An arginine projects from a loop of the target, a peptidoglycan-recognition protein, offering a charged tip for salt bridges and a long stem to lie against. A 63-residue minibinder meets it and the surrounding loops with its first two helices.

Target sequence: MFRLVLLLAAWPHLAHSACPTVISRSEWGARAPKSSQPLAQKPAPFVVVHHSDGSNCLSLQACKSRVKGIQNYHIDHNGWQDIGYNFLIGGDGNVYEGRGWGIWGAHVPRYNSKSIGICVIGNFQSTAPTQTQLDALKQLISCAQEGNYVQSDYRLIGHRQGSRTSCPGNQLFNEIGGWTHFDATARP

Starting binder: EPPVTDEEKAQYLAKFEQFMENYASDVGLAGAGELTREDIRELVNDFIAQNGDKAAFLRRVYQ

Structure prediction before any mutation:
Amino acid sequence: MFRLVLLLAAWPHLAHSACPTVISRSEWGARAPKSSQPLAQKPAPFVVVHHSDGSNCLSLQACKSRVKGIQNYHIDHNGWQDIGYNFLIGGDGNVYEGRGWGIWGAHVPRYNSKSIGICVIGNFQSTAPTQTQLDALKQLISCAQEGNYVQSDYRLIGHRQGSRTSCPGNQLFNEIGGWTHFDATARP
Amino acid sequence: EPPVTDEEKAQYLAKFEQFMENYASDVGLAGAGELTREDIRELVNDFIAQNGDKAAFLRRVYQ
């Protein structure tokens, strides 16, 4: 009598280092979007990394104000329906909810419909992001993959691979260029 | 939702034509004339997503 009773080991409780705490739209004082549209491809095949190209913000209050300023510019100056990014990351290490998961962005034509756009607040041409910002970026992307908001084989790119721009700045671009999912072959 | 006026349609059409020229320049093309029909359809959908349902008529213009 050889019946191997596979005792299923207790499933490791799914209490993993889950998604980062997200500063909600209501907490940072977002305006309501004029409208929104779901991504054309879900789960998204791309993650696109940006910098804001302005000074960093180093406190919750400063970062809330910066995110609100970005939303105002995108809505009032660009005429967009909402802040263009899905998420933003402050120099305080917090993740700020932009458009959120599954929503068509406004950050790179031809990628907006099929990506999660993440903006790291700061200018990273000559200065690296803080380690706290890099850790939050990694955690958010891991959350996206675990939550099936991006594909398991998603492609990580910087804004400059889709447009004529220095974004996300040389230091941030060099950093993500060493990450496993980075796709050096992506084009406009 | 109010209907799109002929004046608004003309404004969105001009804005979209500029959006196409800006995109062409941004990606290193000589102008929007080098865009394929498929490129234009993708850009129309992106423009509508950015500008809202009042721009949706462009889908029929560039079908």

That arginine is the target's Arg110. Every structure and outcome here reflects a computed view of the interface, not a laboratory measurement. Each variant is built on the current lead and compared with it, and its substitutions carry forward only if it becomes the new lead.

Q: Does Ala49→Val leave predicted binding unchanged?

A: No, predicted binding goes up. On helix 2, alanine rests against the target's Trp104. Valine keeps that contact and also reaches the target's Gln37, probably filling the space more snugly. This variant becomes the current lead.

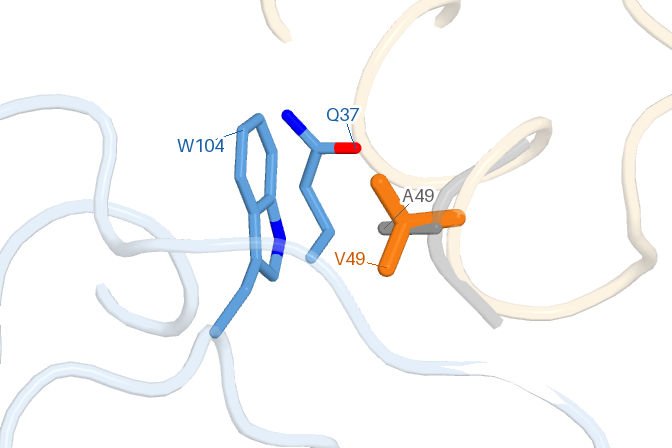
Ala49→Val beside Gln37 and Trp104, with the old side chain gray, the new one orange and target residues blue. These views use one predicted model apiece and draw its polar contacts as dashes; the discussion ignores those that don't recur across predictions.

Q: Would Asp46→Trp be expected to give a stronger or weaker binder?

A: Much weaker, by prediction. Asp46, on helix 2, hydrogen-bonds to the target's Trp104 and Asn112 and sits against Pro109. With tryptophan, no reliable binding arrangement emerges, suggesting that this spot needs a small polar group.

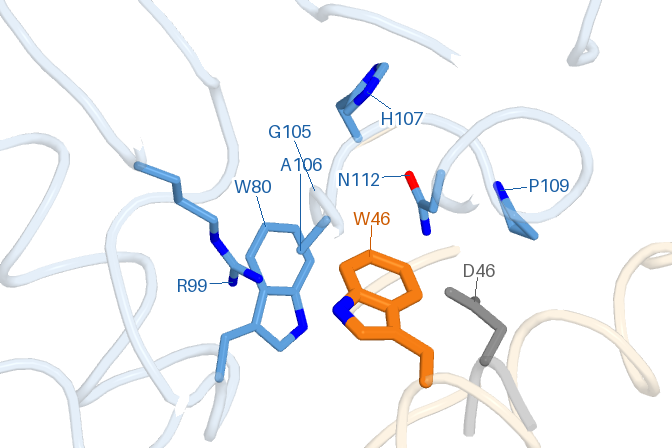
Asp46→Trp among target residues including Trp80, Pro109 and Asn112.

Q: With Tyr23→Asp and Asn51→His, is the modelled complex more or less stable?

A: Far less stable, as modelled. Asp23, on helix 1, trades tyrosine's packing and hydrogen bond with the target's Arg110 for a salt bridge. His51, on helix 2, makes a backbone hydrogen bond to the target's Gln81. The binder shifts, and its Ser25 and Val27 lose their hold on the target's Arg164 and Pro188. Losing the ring may be the cause, but neither substitution is isolated.

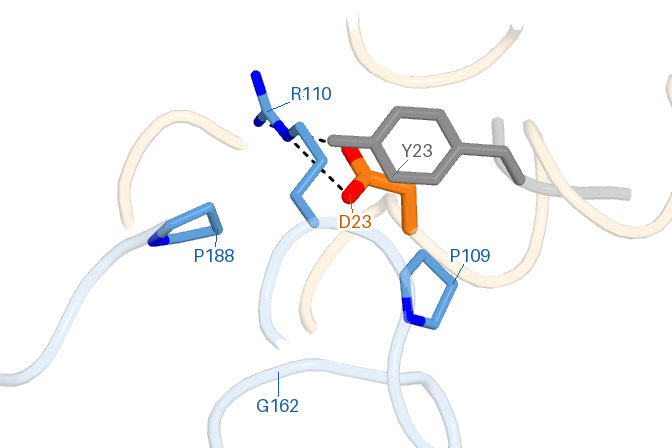
Tyr23→Asp with the target's Pro109, Arg110, Gly162 and Pro188.

Q: What happens to computed affinity with Asp39→Glu and Val49→Ala?

A: Computed affinity falls. Glu39, on helix 2, keeps the salt bridge to the target's Arg110 but no longer nestles against it, while Ala49 gives up the target's Gln37. Undoing the earlier valine gain probably accounts for at least part of the drop.

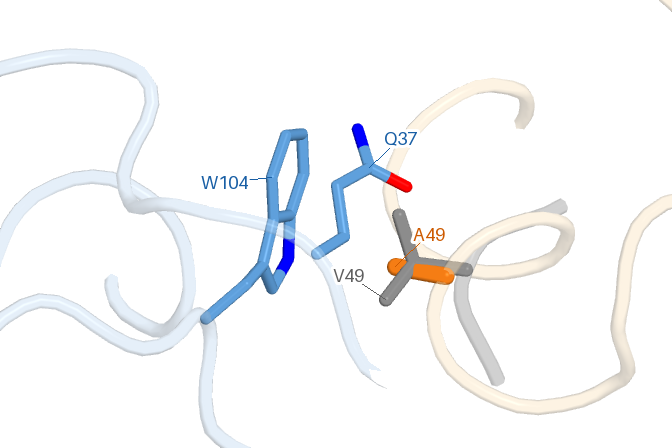
Val49→Ala beside the target's Gln37 and Trp104.

Q: Which direction does predicted binding move with Asn45→Glu?

A: Nowhere; the prediction stays about flat. Either side chain leans from helix 2 onto the target's Trp104, and the added charge finds no partner. The binder's Ser25 loses its backbone hydrogen bond to the target's Arg164 at no evident cost. The current lead keeps Asn45.

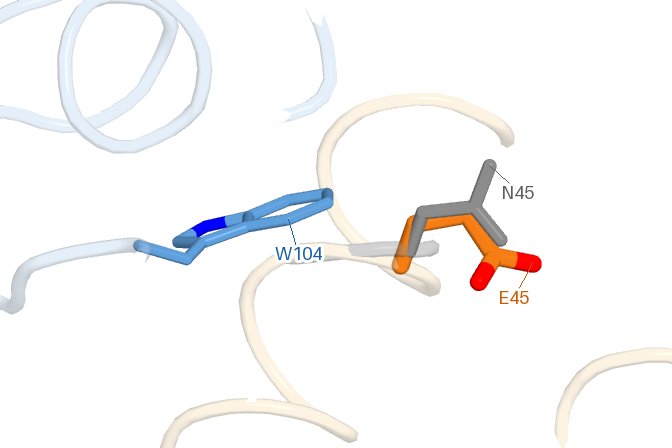
Asn45→Glu next to the target's Trp104.

Q: Are Gly28→Asp and Val49→Trp together favourable or unfavourable for modelled binding?

A: Strongly unfavourable. In the current lead, the loop residue Gly28 grazes the target's Arg164, and Val49 fits against the target's Gln37 and Trp104. The variant cannot be placed with confidence. Tryptophan may fit poorly, or the loop may need glycine's flexibility.

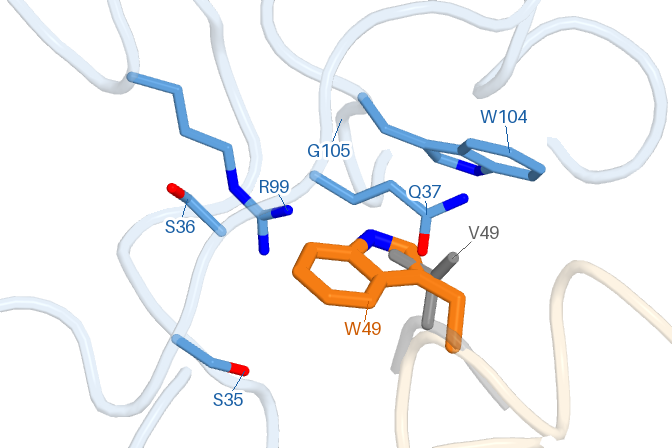
Val49→Trp among target residues including Gln37, Arg99 and Trp104.

Q: Do Leu35→Met and Val49→Leu leave predicted binding unchanged?

A: No, predicted binding drops sharply, and no dependable complex appears. The binder's Leu35 lies in a loop without lasting target contact, so suspicion falls on position 49, where leucine branches farther from the backbone than valine. An effect of methionine on the binder's fold remains possible.

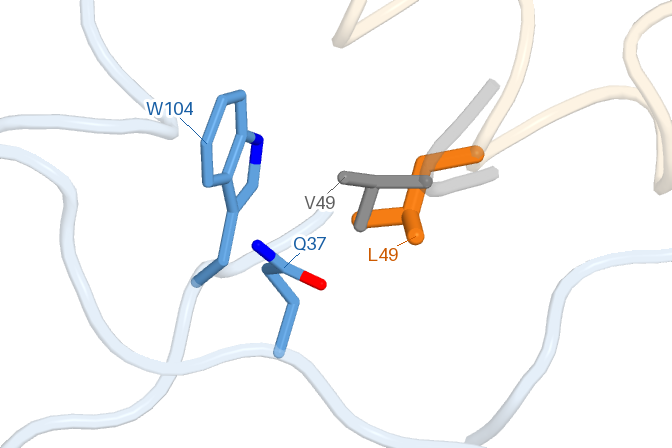
Val49→Leu with the target's Gln37 and Trp104.

Q: Would Asp53→Pro make a stronger or weaker binder in the prediction?

A: Stronger, as predicted. Asp53, on helix 3, has no consistent target contact, and proline only brushes the target's Ser35. Elsewhere, the binder's Asp46 gains a hydrogen bond to the target's Arg110 backbone, and its Gln50 settles against the target's Trp80. Proline's rigidity may help position the neighbouring helix. This variant becomes the current lead.

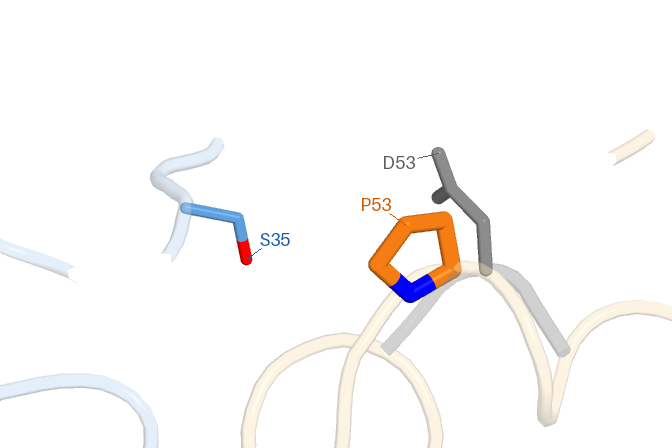
Asp53→Pro near the target's Ser35.

Q: With Glu42→Asp and Asn51→Phe, is the computed complex more or less stable?

A: More stable, as computed. The shorter Asp42, on helix 2, preserves both packing and salt bridge with the target's Arg110. Phe51 keeps the backbone hydrogen bond to the target's Gln81 and lays its ring against Gly79 and Trp80. That added surface is a plausible reason, though the two substitutions are not tested apart. Both enter the current lead.

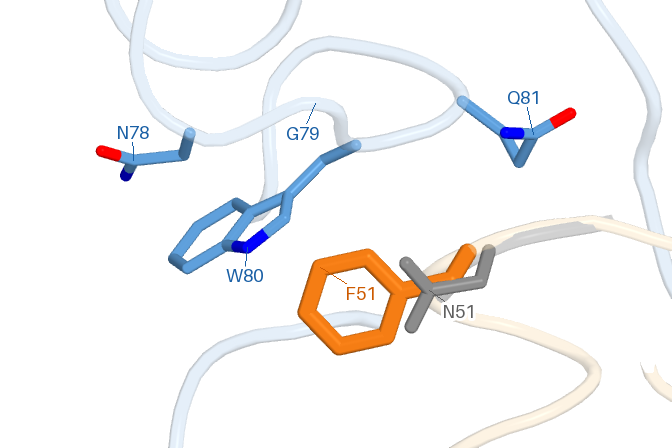
Asn51→Phe with the target's Asn78, Gly79, Trp80 and Gln81.

Q: What happens to predicted affinity when Gln50→Arg is introduced?

A: Predicted affinity falls. From helix 2, both residues lie against the target's Trp80 and Ala106 and share a backbone-to-backbone hydrogen bond with Gln81. The contacts do not explain the loss; arginine's length or charge may be unwelcome here.

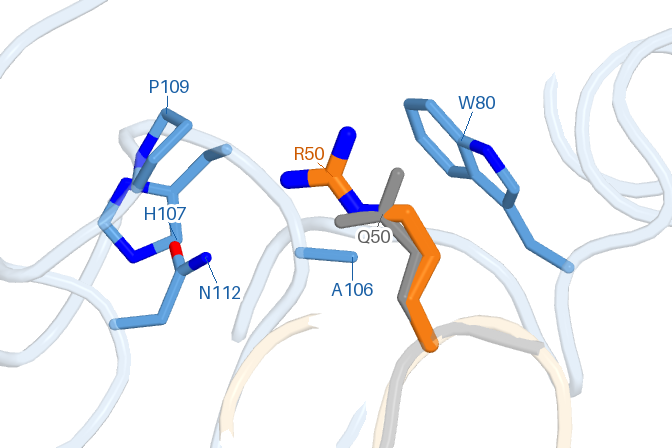
Gln50→Arg among target residues including Trp80, Ala106 and Asn112.

Q: Which direction does modelled binding move with Tyr23→Gly and Asp39→Gly?

A: Steeply downward. Tyr23 covers the target's Pro109 and Arg110, and Asp39 forms a salt bridge with that arginine, whereas the glycines hardly reach the target. The binder shifts, and its Val27 and Asp42 lose packing too. Stripping side chains from around Arg110 probably removes an anchor, and glycine may also loosen the helices.

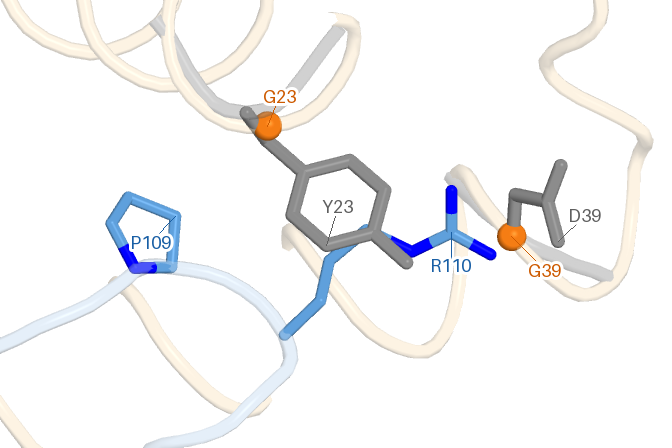
Tyr23→Gly and Asp39→Gly by the target's Pro109 and Arg110, with the old binder laid onto the new pose.

Q: Are Val27→Trp and Gln50→Leu favourable or unfavourable for predicted binding?

A: Unfavourable. On helix 1, Trp27 extends valine's contact with the target's Pro188 to Gly162 and Arg187, and Leu50 retains glutamine's contacts. However, the binder's Asp26 loses a backbone hydrogen bond to the target's Arg164. The large ring may disturb its neighbour, or position 50 may prefer an amide; the contacts do not settle it.

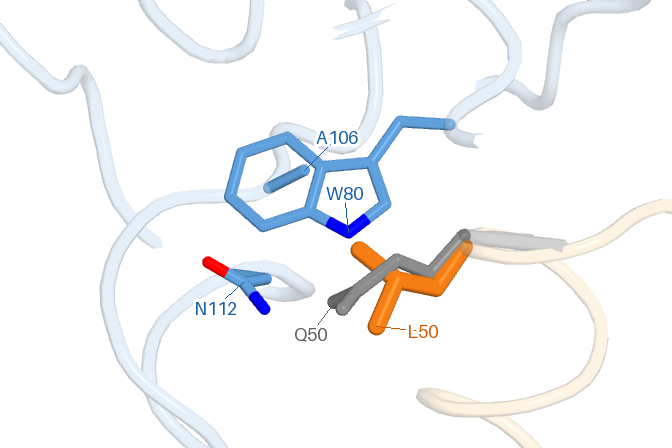
Gln50→Leu with the target's Trp80, Ala106 and Asn112.

Q: Do Ser25→Tyr and Asp39→His leave computed binding unchanged?

A: No, computed binding goes up. Ser25, on helix 1, only skims the target's Arg164, while tyrosine lies along it and hydrogen-bonds to it through both backbone and side chain. His39 stays against the target's Arg110 without the salt bridge, and the binder's Tyr23 regains its hydrogen bond there. The grip on Arg164 may outweigh the lost charge pair, although neither substitution is tested alone. Both join the current lead.

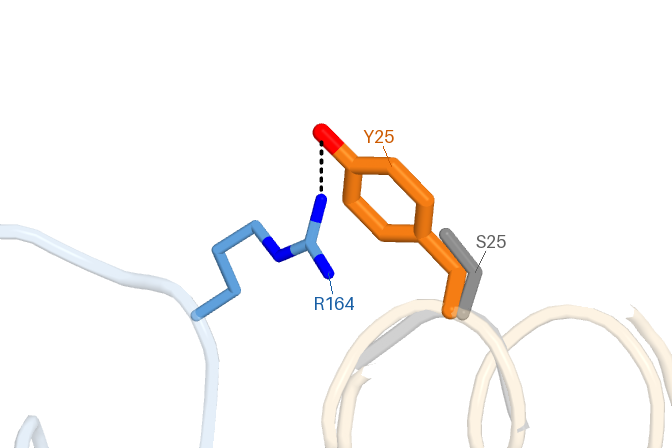
Ser25→Tyr beside the target's Arg164.

Q: Would Asp26→Tyr with Val49→Leu be expected to give a stronger or weaker binder?

A: Much weaker, by prediction. Asp26, on helix 1, normally touches the target's Ser163, but this variant has no trustworthy placement. Both variants carrying Leu49 end this way, which implicates leucine without clearing Tyr26.

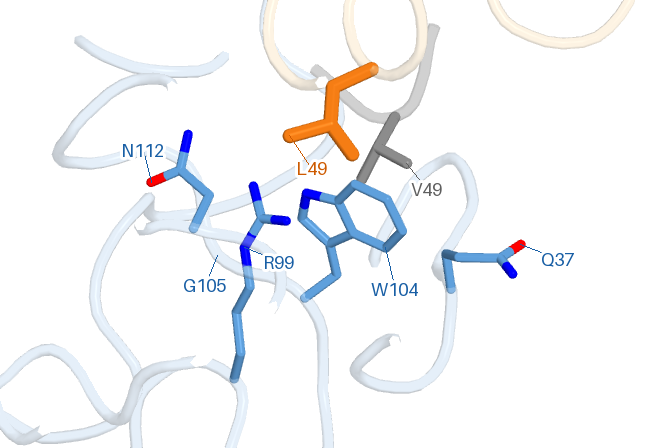
Val49→Leu near the target's Gln37, Arg99 and Trp104, with the variant laid onto the earlier design's pose.

Q: With Tyr25→Asp and Val49→Tyr, is the modelled complex more or less stable?

A: Less stable, as modelled. Asp25 keeps only the backbone hydrogen bond to the target's Arg164 and forms no salt bridge, so losing the ring may be costly. Tyr49 still meets the target's Gln37 and Trp104, which suggests that bulk alone cannot explain the leucine and tryptophan variants. Either substitution could contribute to the decline.

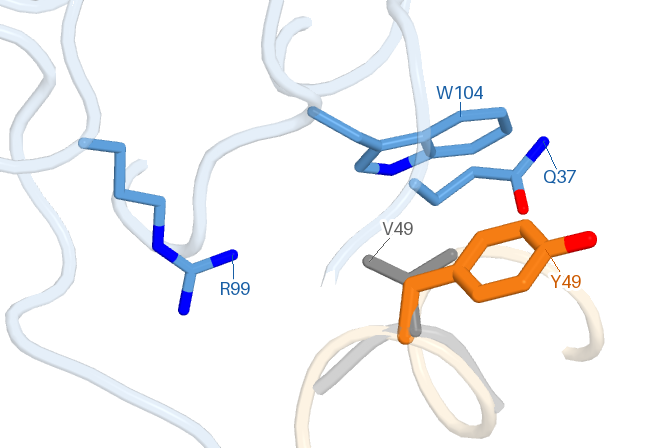
Val49→Tyr with the target's Gln37, Arg99 and Trp104.

Q: What happens to predicted affinity with Asp26→His?

A: Predicted affinity holds roughly steady. Histidine keeps the contact with the target's Ser163 and adds hydrogen bonding to the Arg164 backbone, while the binder's Tyr25 loses its side-chain hydrogen bond to that arginine. Gain and loss may cancel, and the current lead keeps Asp26.

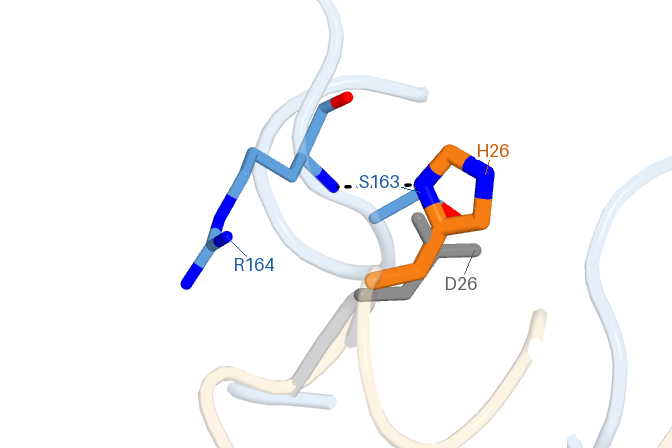
Asp26→His beside the target's Ser163 and Arg164.

The best design overall carries Ser25→Tyr, Asp39→His, Glu42→Asp, Ala49→Val, Asn51→Phe and Asp53→Pro. It ranks far above the start, and its interface is predicted with confidence.

Final binder: EPPVTDEEKAQYLAKFEQFMENYAYDVGLAGAGELTREHIRDLVNDFIVQFGPKAAFLRRVYQ

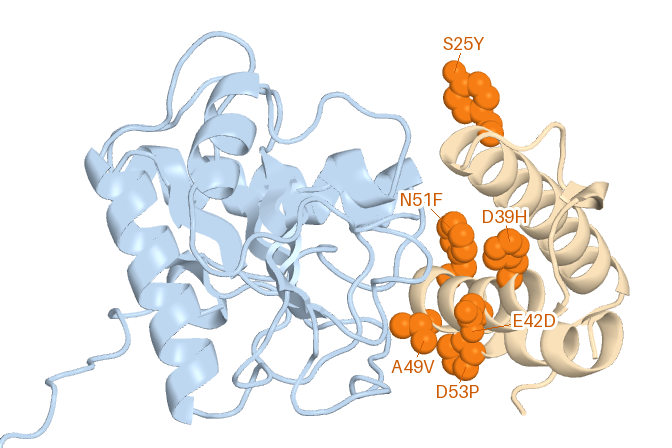
The whole final complex, with the target pale blue, the binder pale orange and side chains that differ from the start as orange spheres.

The predictions favour a binder that surrounds the target's Arg110 with both packing and negative charge: Tyr23 and His39 lie against it, while Glu38 and Asp42 supply salt bridges. On helix 1, they also favour a hydrogen-bonding aromatic at 25 for the target's Arg164 and a compact hydrophobe at 27 for its Pro188. Helix 2 does best with aspartate at 46 for the target's Trp104 and Asn112, valine at 49 for its Gln37 and Trp104, and glutamine at 50 and phenylalanine at 51 around its Trp80. Proline at 53 seems to help indirectly, and Glu45 and His26 are tolerated.

The clearest things to avoid are tryptophan at 46 and arginine at 50. Paired substitutions also argue, less directly, against removing the rings at 23 and 25 or replacing Val49, especially with leucine or tryptophan.